Client: The target is the transposase/copper chaperone CopZ from Actinophytocola, possibly just one domain of it.

Target sequence: MVETATHIFHIKNMHCDDCATLIDDTLRALPGVHNARATYETREVRVELDPRRTSPESMTAAITDLGFQIKPPTAPKTRSAKPIEPQISDSTWQLLAPLLGDATPRGRHLFEGIAYKHRHCLPWREVPTSYGPWQTLYARLARWRSDGTWTKVTEAAQHSAFADELAWVKCARD

Starting minibinder: SRRRRLIRRLQRSVDRIEESEDPEEREEAKEELKEILREYMEEKLEGEDVKAFVEGASNDPEIMDWLVEDFVEPVLKNVQ

Predicted complex (target, then binder):
């Protein structure tokens, strides 16, 4: 099995799909690069590589030799998960858990992942995996919408004691 | 492979949902999509969550985009 690390470059002057293709082809030709995917809309290049055979410096040189400008490199990521960030107080959770029908720590983490998604206006796929897989978060919200649970949560969120903490709940409706 | 066959079925179902002008054909394609998603998601989710995901996803443009961008396109490109 080949060891793989991921490195992301940010390119200042990548303005079209042809630019993205040129970068992809050039990086894929380097020793130790397993895949490269440049996206001109985000100006990012995602590279999967063998860190013993390739370095950020060699990839940087190849990109700059083509005439592209790189913002300061982002450190390689070996994990994508962030630590779980609490989204509601314990008091609020104690009120909500009976409504949700799941008082477990996992049930709380799933709820907080849904909160994180809506508070930060994120696509489901960008929610930190420490809350759980995004497919699980999505499915749980869908179930709560369909079985009447989310209506109860929305009503609870209207109480002034919790209105600020639960302001995002109205964005998670249908 | 079995995975590649599943991906092709998925792509056809999405195309039929988006392109057909016949309501009965669109509904048939949605039911096919649900079956494909059920097969894929049963390894990742518990049974009640599978059902909820499948029903929600068949009507959600964000999830349809995910299926094409992150699931179908990478598999087809890697085969080529």
């Amino acid at each position: 099995m080949v060891e793989t690390a991921t490195h992301i470059f940010h390119i200042k002057n990548m303005h079209c799909d042809d630019c993205a293709t040129l970068i992809d082809d050039t990086l894929r030709a380097l020793p130790g690069v397993h895949n490269a995917r440049a996206t001109y809309e985000t100006r990012e290049v995602r590279v999967e590589l063998d860190p013993r055979r390739t370095s950020p410096e060699s990839m940087t040189a190849a990109i700059t030799d083509l005439g592209f400008q790189i913002k300061p490199p982002t450190a390689p990521k070996t994990r994508s998960a962030k630590p779980i960030e609490p989204q509601i107080s314990d008091s609020t959770w104690q009120l909500l858990a009976p409504l949700l029908g799941d008082a477990t720590p996992r049930g709380r983490h799933l709820f907080e992942g849904i909160a994180y998604k809506h508070r930060h206006c994120l696509p489901w796929r960008e929610v930190p995996t420490s809350y759980g897989p995004w497919q699980t978060l999505y499915a749980r919200l869908a179930r709560w919408r369909s079985d009447g649970t989310w209506t109860k949560v929305t009503e609870a969120a209207q109480h002034s004691a919790f209105a600020d903490e639960l302001a995002w709940v109205k964005c998670a409706r249908d | 492979s079995r995975r590649r066959r599943l991906i092709r079925r998925l792509q056809r179902s999405v195309d039929r949902i988006e392109e057909s002008e016949d309501p009965e054909e669109r509904e048939e394609a949605k039911e096919e999509l649900k079956e494909i998603l059920r097969e894929y998601m049963e390894e990742k989710l518990e049974g009640e969550d599978v059902k909820a995901f499948v029903e929600g996803a068949s009507n959600d443009p964000e999830i349809m985009d995910w299926l094409v961008e992150d699931f179908v396109e990478p598999v087809l490109k890697n085969v080529q």

Consultant: Every structure and binding outcome here comes from computation, not measurement.

Client: What do K44→L and G56→F do to the starting binder?

Consultant: They are predicted to boost binding, making this design the reference. In a binder loop, L44 packs against target Q135, where lysine had no steady contact. In helix 3, F56 keeps glycine's backbone hydrogen bond to target Y138 and adds packing against Y138, A142, R145 and S146. The ring plausibly covers surface that glycine left bare, but the pose also shifts, and neither mutation earns sole credit.

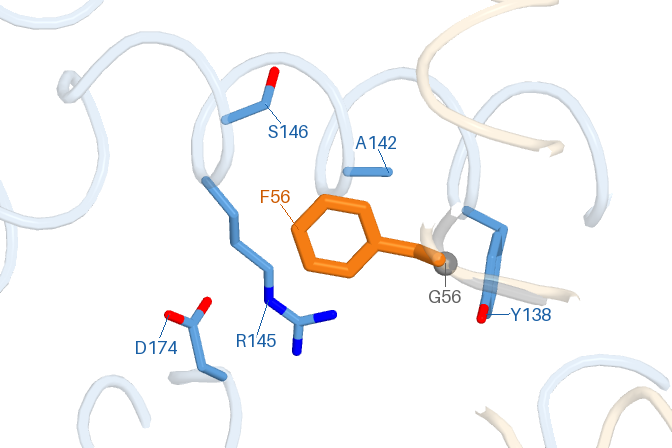
G56→F near target Y138, A142, R145 and S146, with the old side chain gray, the new one orange and target residues blue. Each close-up shows one of several predicted models, with close polar atoms joined by dashes; the text goes by what most predictions agree on, which may be fewer bonds.

Client: How about A52→L with F56→D?

Consultant: Predicted binding diminishes, so the reference stays. No reliable pose emerges. In the reference, A52 sits against target A142 and R143, where leucine may be too bulky, while aspartate would replace F56's broad packing surface with a small charged group. Either could be responsible.

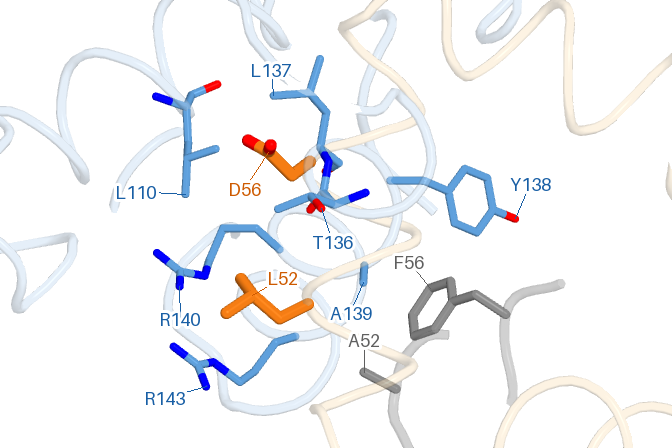
F56→D and A52→L near target Y138, A139, R140 and R143.

Client: And E69→T in helix 4?

Consultant: That is predicted to diminish binding sharply. Binder E69 forms a salt bridge with target R125, and with threonine the binder has no dependable placement. Threonine is short, neutral and less suited to a helix, so the lost charge pair is a likely contributor.

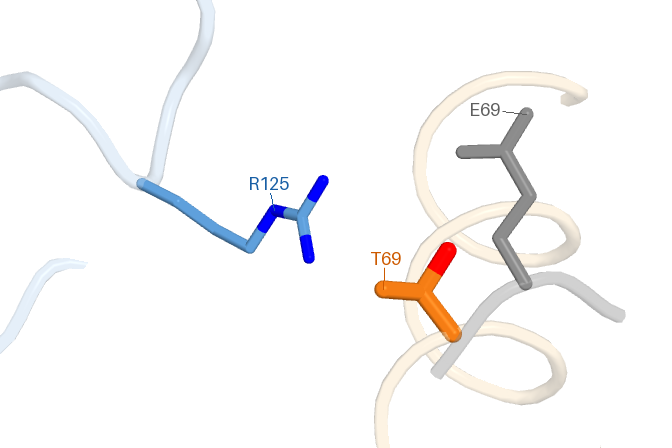
E69→T beside target R125.

Client: What about E62→M and I63→Y?

Consultant: A large drop in binding is predicted. In the reference, E62 lies against target P123 and W124 and hydrogen-bonds to the W124 backbone, while I63 rests on target W134 and Y138. The new pose is uncertain, but methionine would probably forfeit that bond, and tyrosine might crowd the two aromatic rings.

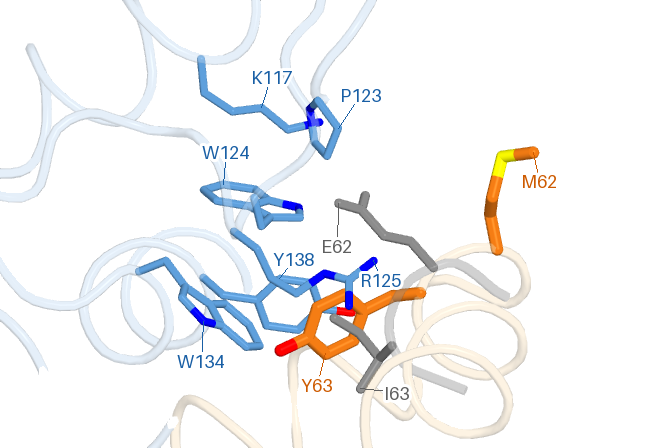
E62→M and I63→Y near target P123, W124, W134 and Y138.

Client: Suppose we make D49→N and P74→E.

Consultant: The pair boosts predicted binding and becomes the reference. N49, in helix 3, still touches target A139 but trades aspartate's salt bridge with target R143 for a hydrogen bond and packing. Position 74 has no steady target contact either way, though removing proline may steady helix 4.

The pose shifts too. In helix 1, I7 gains contact with target E41, and R8 with target D17 and Y40. Meanwhile, binder L44 loses target Q135 and binder D60 loses its hydrogen bond to target Y138. The two mutations' contributions can't be separated.

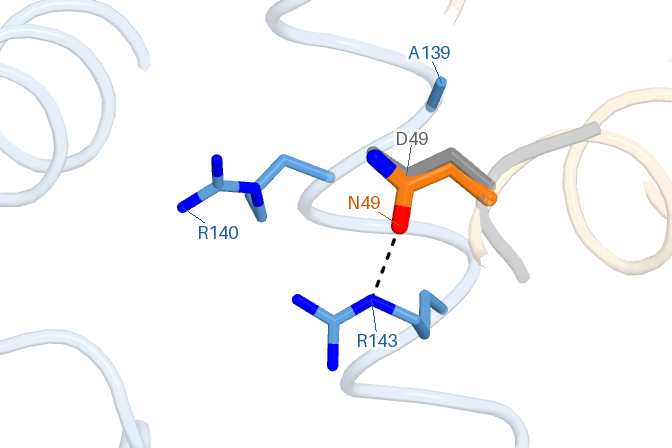
D49→N beside target A139, R140 and R143.

Client: How does W66→E fare?

Consultant: It is expected to diminish binding, so we keep tryptophan. From helix 4, W66 spreads across target T74, A75, P123, W124, R125 and W134. Glutamate still touches R125 and W134 and hydrogen-bonds to the W124 backbone, but covers less, and some helix 1 contacts disappear. A new salt bridge from binder E73 to target R125 apparently cannot make up for the ring.

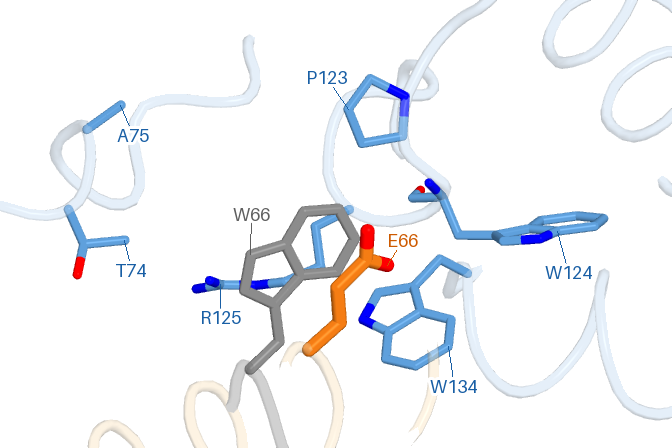
W66→E among target T74, A75, P123, W124, R125 and W134.

Client: What happens with R8→W and D65→R?

Consultant: Binding is predicted to diminish relative to the reference. Binder R8 forms salt bridges with target D17 and E41, and binder D65 forms one with target K71. Neither replacement holds a steady contact, and binder Q11 and D15 lose contacts too. Both mutations remove complementary charges, which probably explains the decline.

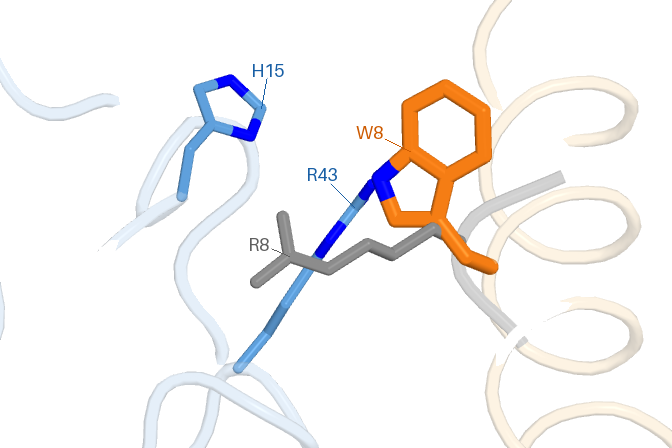
R8→W with target H15 and R43.

Client: And R8→M with E48→R?

Consultant: Those diminish predicted binding greatly and leave the pose unresolved. Methionine can't reproduce R8's salt bridges to target D17 and E41. The binder's loop residue E48 pairs with target R143, so arginine there could turn attraction into repulsion. Their shares of the loss are unknown.

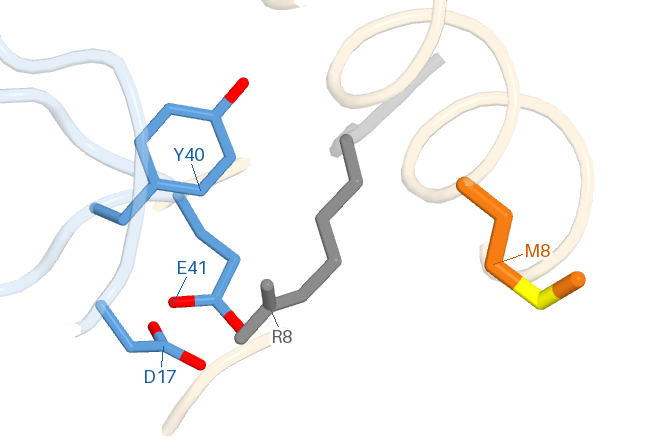
R8→M near target D17, Y40 and E41.

Client: What about R38→K, I63→V and L67→V?

Consultant: Together they are predicted to boost binding, and all three enter the reference. Position 38, in helix 2, has no steady target contact before or after. In helix 4, V63 keeps target W134 and Y138 but loses W124, and V67 touches W134 as leucine did. Smaller hydrophobic side chains evidently fit here, though the contacts don't explain the gain.

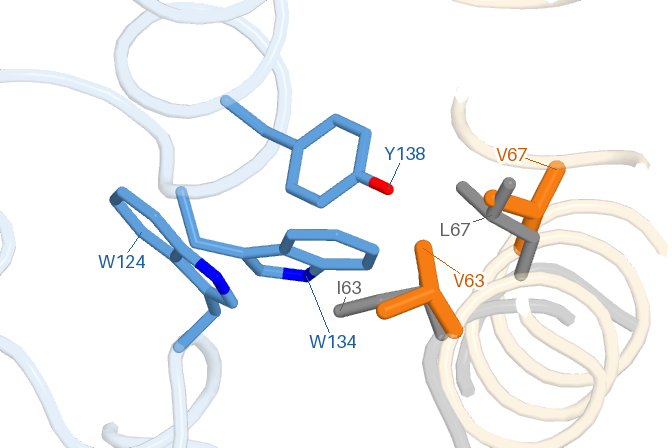
I63→V and L67→V near target W124, W134 and Y138.

Client: What does D60→V do?

Consultant: The prediction is greatly diminished binding, with no trustworthy pose. Binder D60 only grazes target Y138, so its contacts offer little explanation. It lies in the loop before helix 4, where aspartate may support a turn or cap the helix in a way valine cannot.

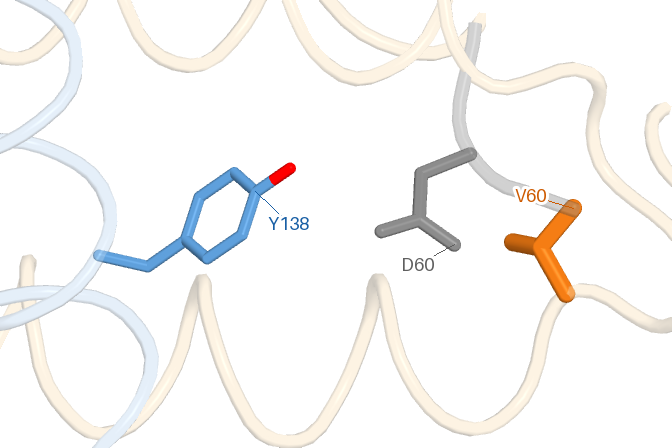
D60→V beside target Y138.

Client: And D60→V combined with D70→V?

Consultant: Again, predicted binding falls far below the reference, and no clear pose forms. Binder D70 makes salt bridges with target K77 and R125 and hydrogen bonds with W134 and Q135, which a valine side chain cannot supply. But D60→V causes a large drop alone, so this says little about position 70.

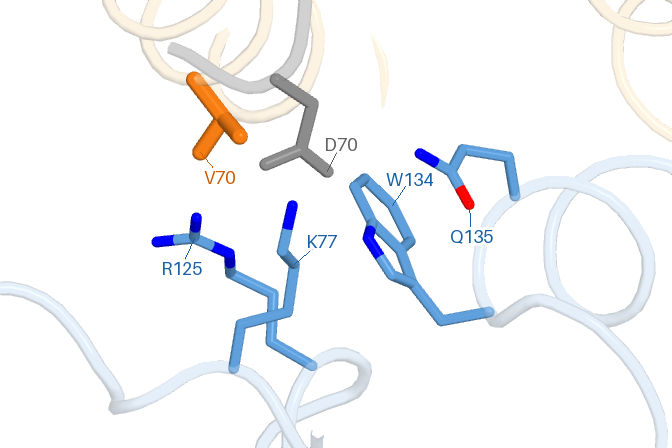
D70→V near target K77, R125, W134 and Q135.

Client: How do E42→P, G47→D and A57→S compare?

Consultant: They are predicted to diminish binding steeply, leaving the binder's placement uncertain. In the reference, loop residues E42 and G47 have no steady target contact, and A57 in helix 3 just brushes target Y138. Lost contacts hardly account for this, though an altered backbone shape might.

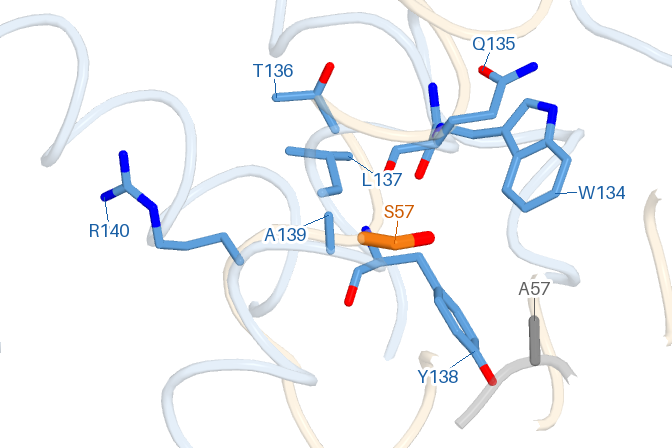
A57→S near target W134, Q135, Y138 and A139.

Client: What about E35→R and A52→D?

Consultant: Expect binding to diminish substantially, so neither is kept. Position 35, in helix 2, stays without a steady target contact. D52 touches target A142 and R143 as alanine did, but forms no salt bridge, and binder I7 and R8 lose contacts. Both designs that enlarge A52 fare worse, suggesting a tight spot, although each carries a second mutation.

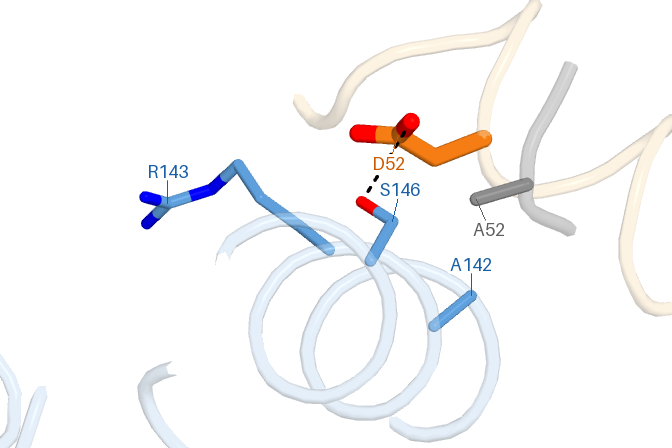
A52→D beside target A142, R143 and S146.

Client: And E42→P alone?

Consultant: It boosts predicted binding and joins the reference. Neither residue contacts the target steadily, so proline may act by shaping the loop. Binder L44 gains packing with target P133 and a backbone hydrogen bond to T136, and binder R4 pairs with target D17. Binder M41 and F53 lose target Q135, and binder L45 loses target A139. The earlier loss with this proline therefore probably involves G47→D, A57→S or the combination.

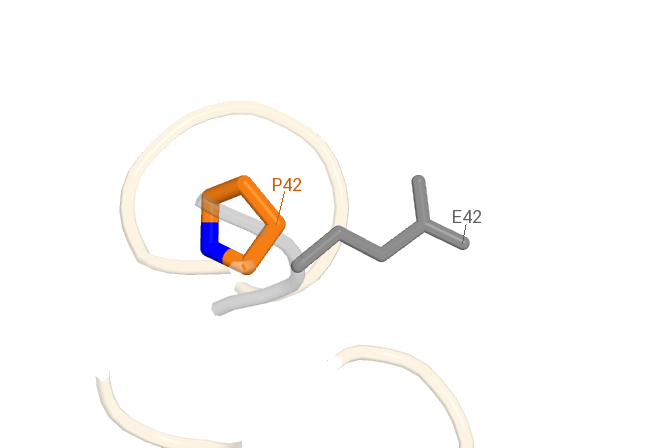
E42→P, with no target residue close enough to be drawn.

Client: What does F53→K give?

Consultant: It is predicted to diminish binding severely, with no convincing pose. F53, in helix 3, lies against target Y138 and A139. Lysine presumably loses that aromatic packing and brings positive charge to an arginine-rich target helix.

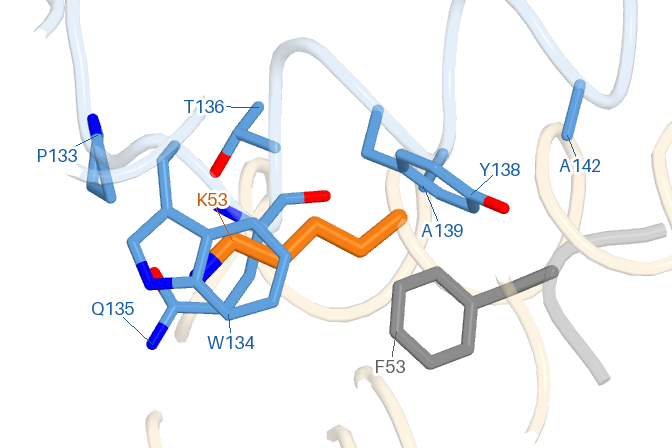
F53→K near target W134, Q135, Y138 and A139.

Client: Which design is best overall?

Consultant: The reference carrying R38→K, E42→P, K44→L, D49→N, G56→F, I63→V, L67→V and P74→E. Its predicted binding is far stronger than the starting binder's, and its interface is modelled with confidence.

Final sequence: SRRRRLIRRLQRSVDRIEESEDPEEREEAKEELKEILKEYMPELLEGENVKAFVEFASNDPEVMDWVVEDFVEEVLKNVQ

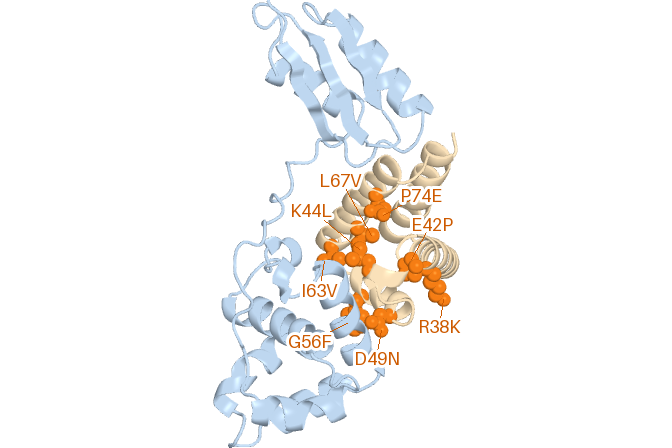
The final complex, with the target pale blue, the binder pale orange and side chains that differ from the start as orange spheres.

Client: So what does this target want from a binder?

Consultant: The predictions favor a hydrophobic center with matched charges around it. Binder F53, F56, V63 and W66 cover the surface around target W124, W134, Y138 and A142, with large rings at 53, 56 and 66 and a compact side chain at 63. Small A52 and polar N49 suit target R143.

Acidic binder residues D65, E69, D70 and E73 meet target K71, K77 and R125. In helix 1, basic R4 and R8 face target D17, while Q11, D15 and E19 add polar contacts around target H15 and R43. The binder's loops do best with D60 and P42, despite little direct contact, with L44 and L45 resting on target Q135.

The predictions argue against charged replacements for the central rings, threonine at 69 and valine at 60. Less certainly, since these mutations come in pairs, they also disfavor bulk at 52 or 63, losing arginine at 8, and reversing the charge at 48 or 65.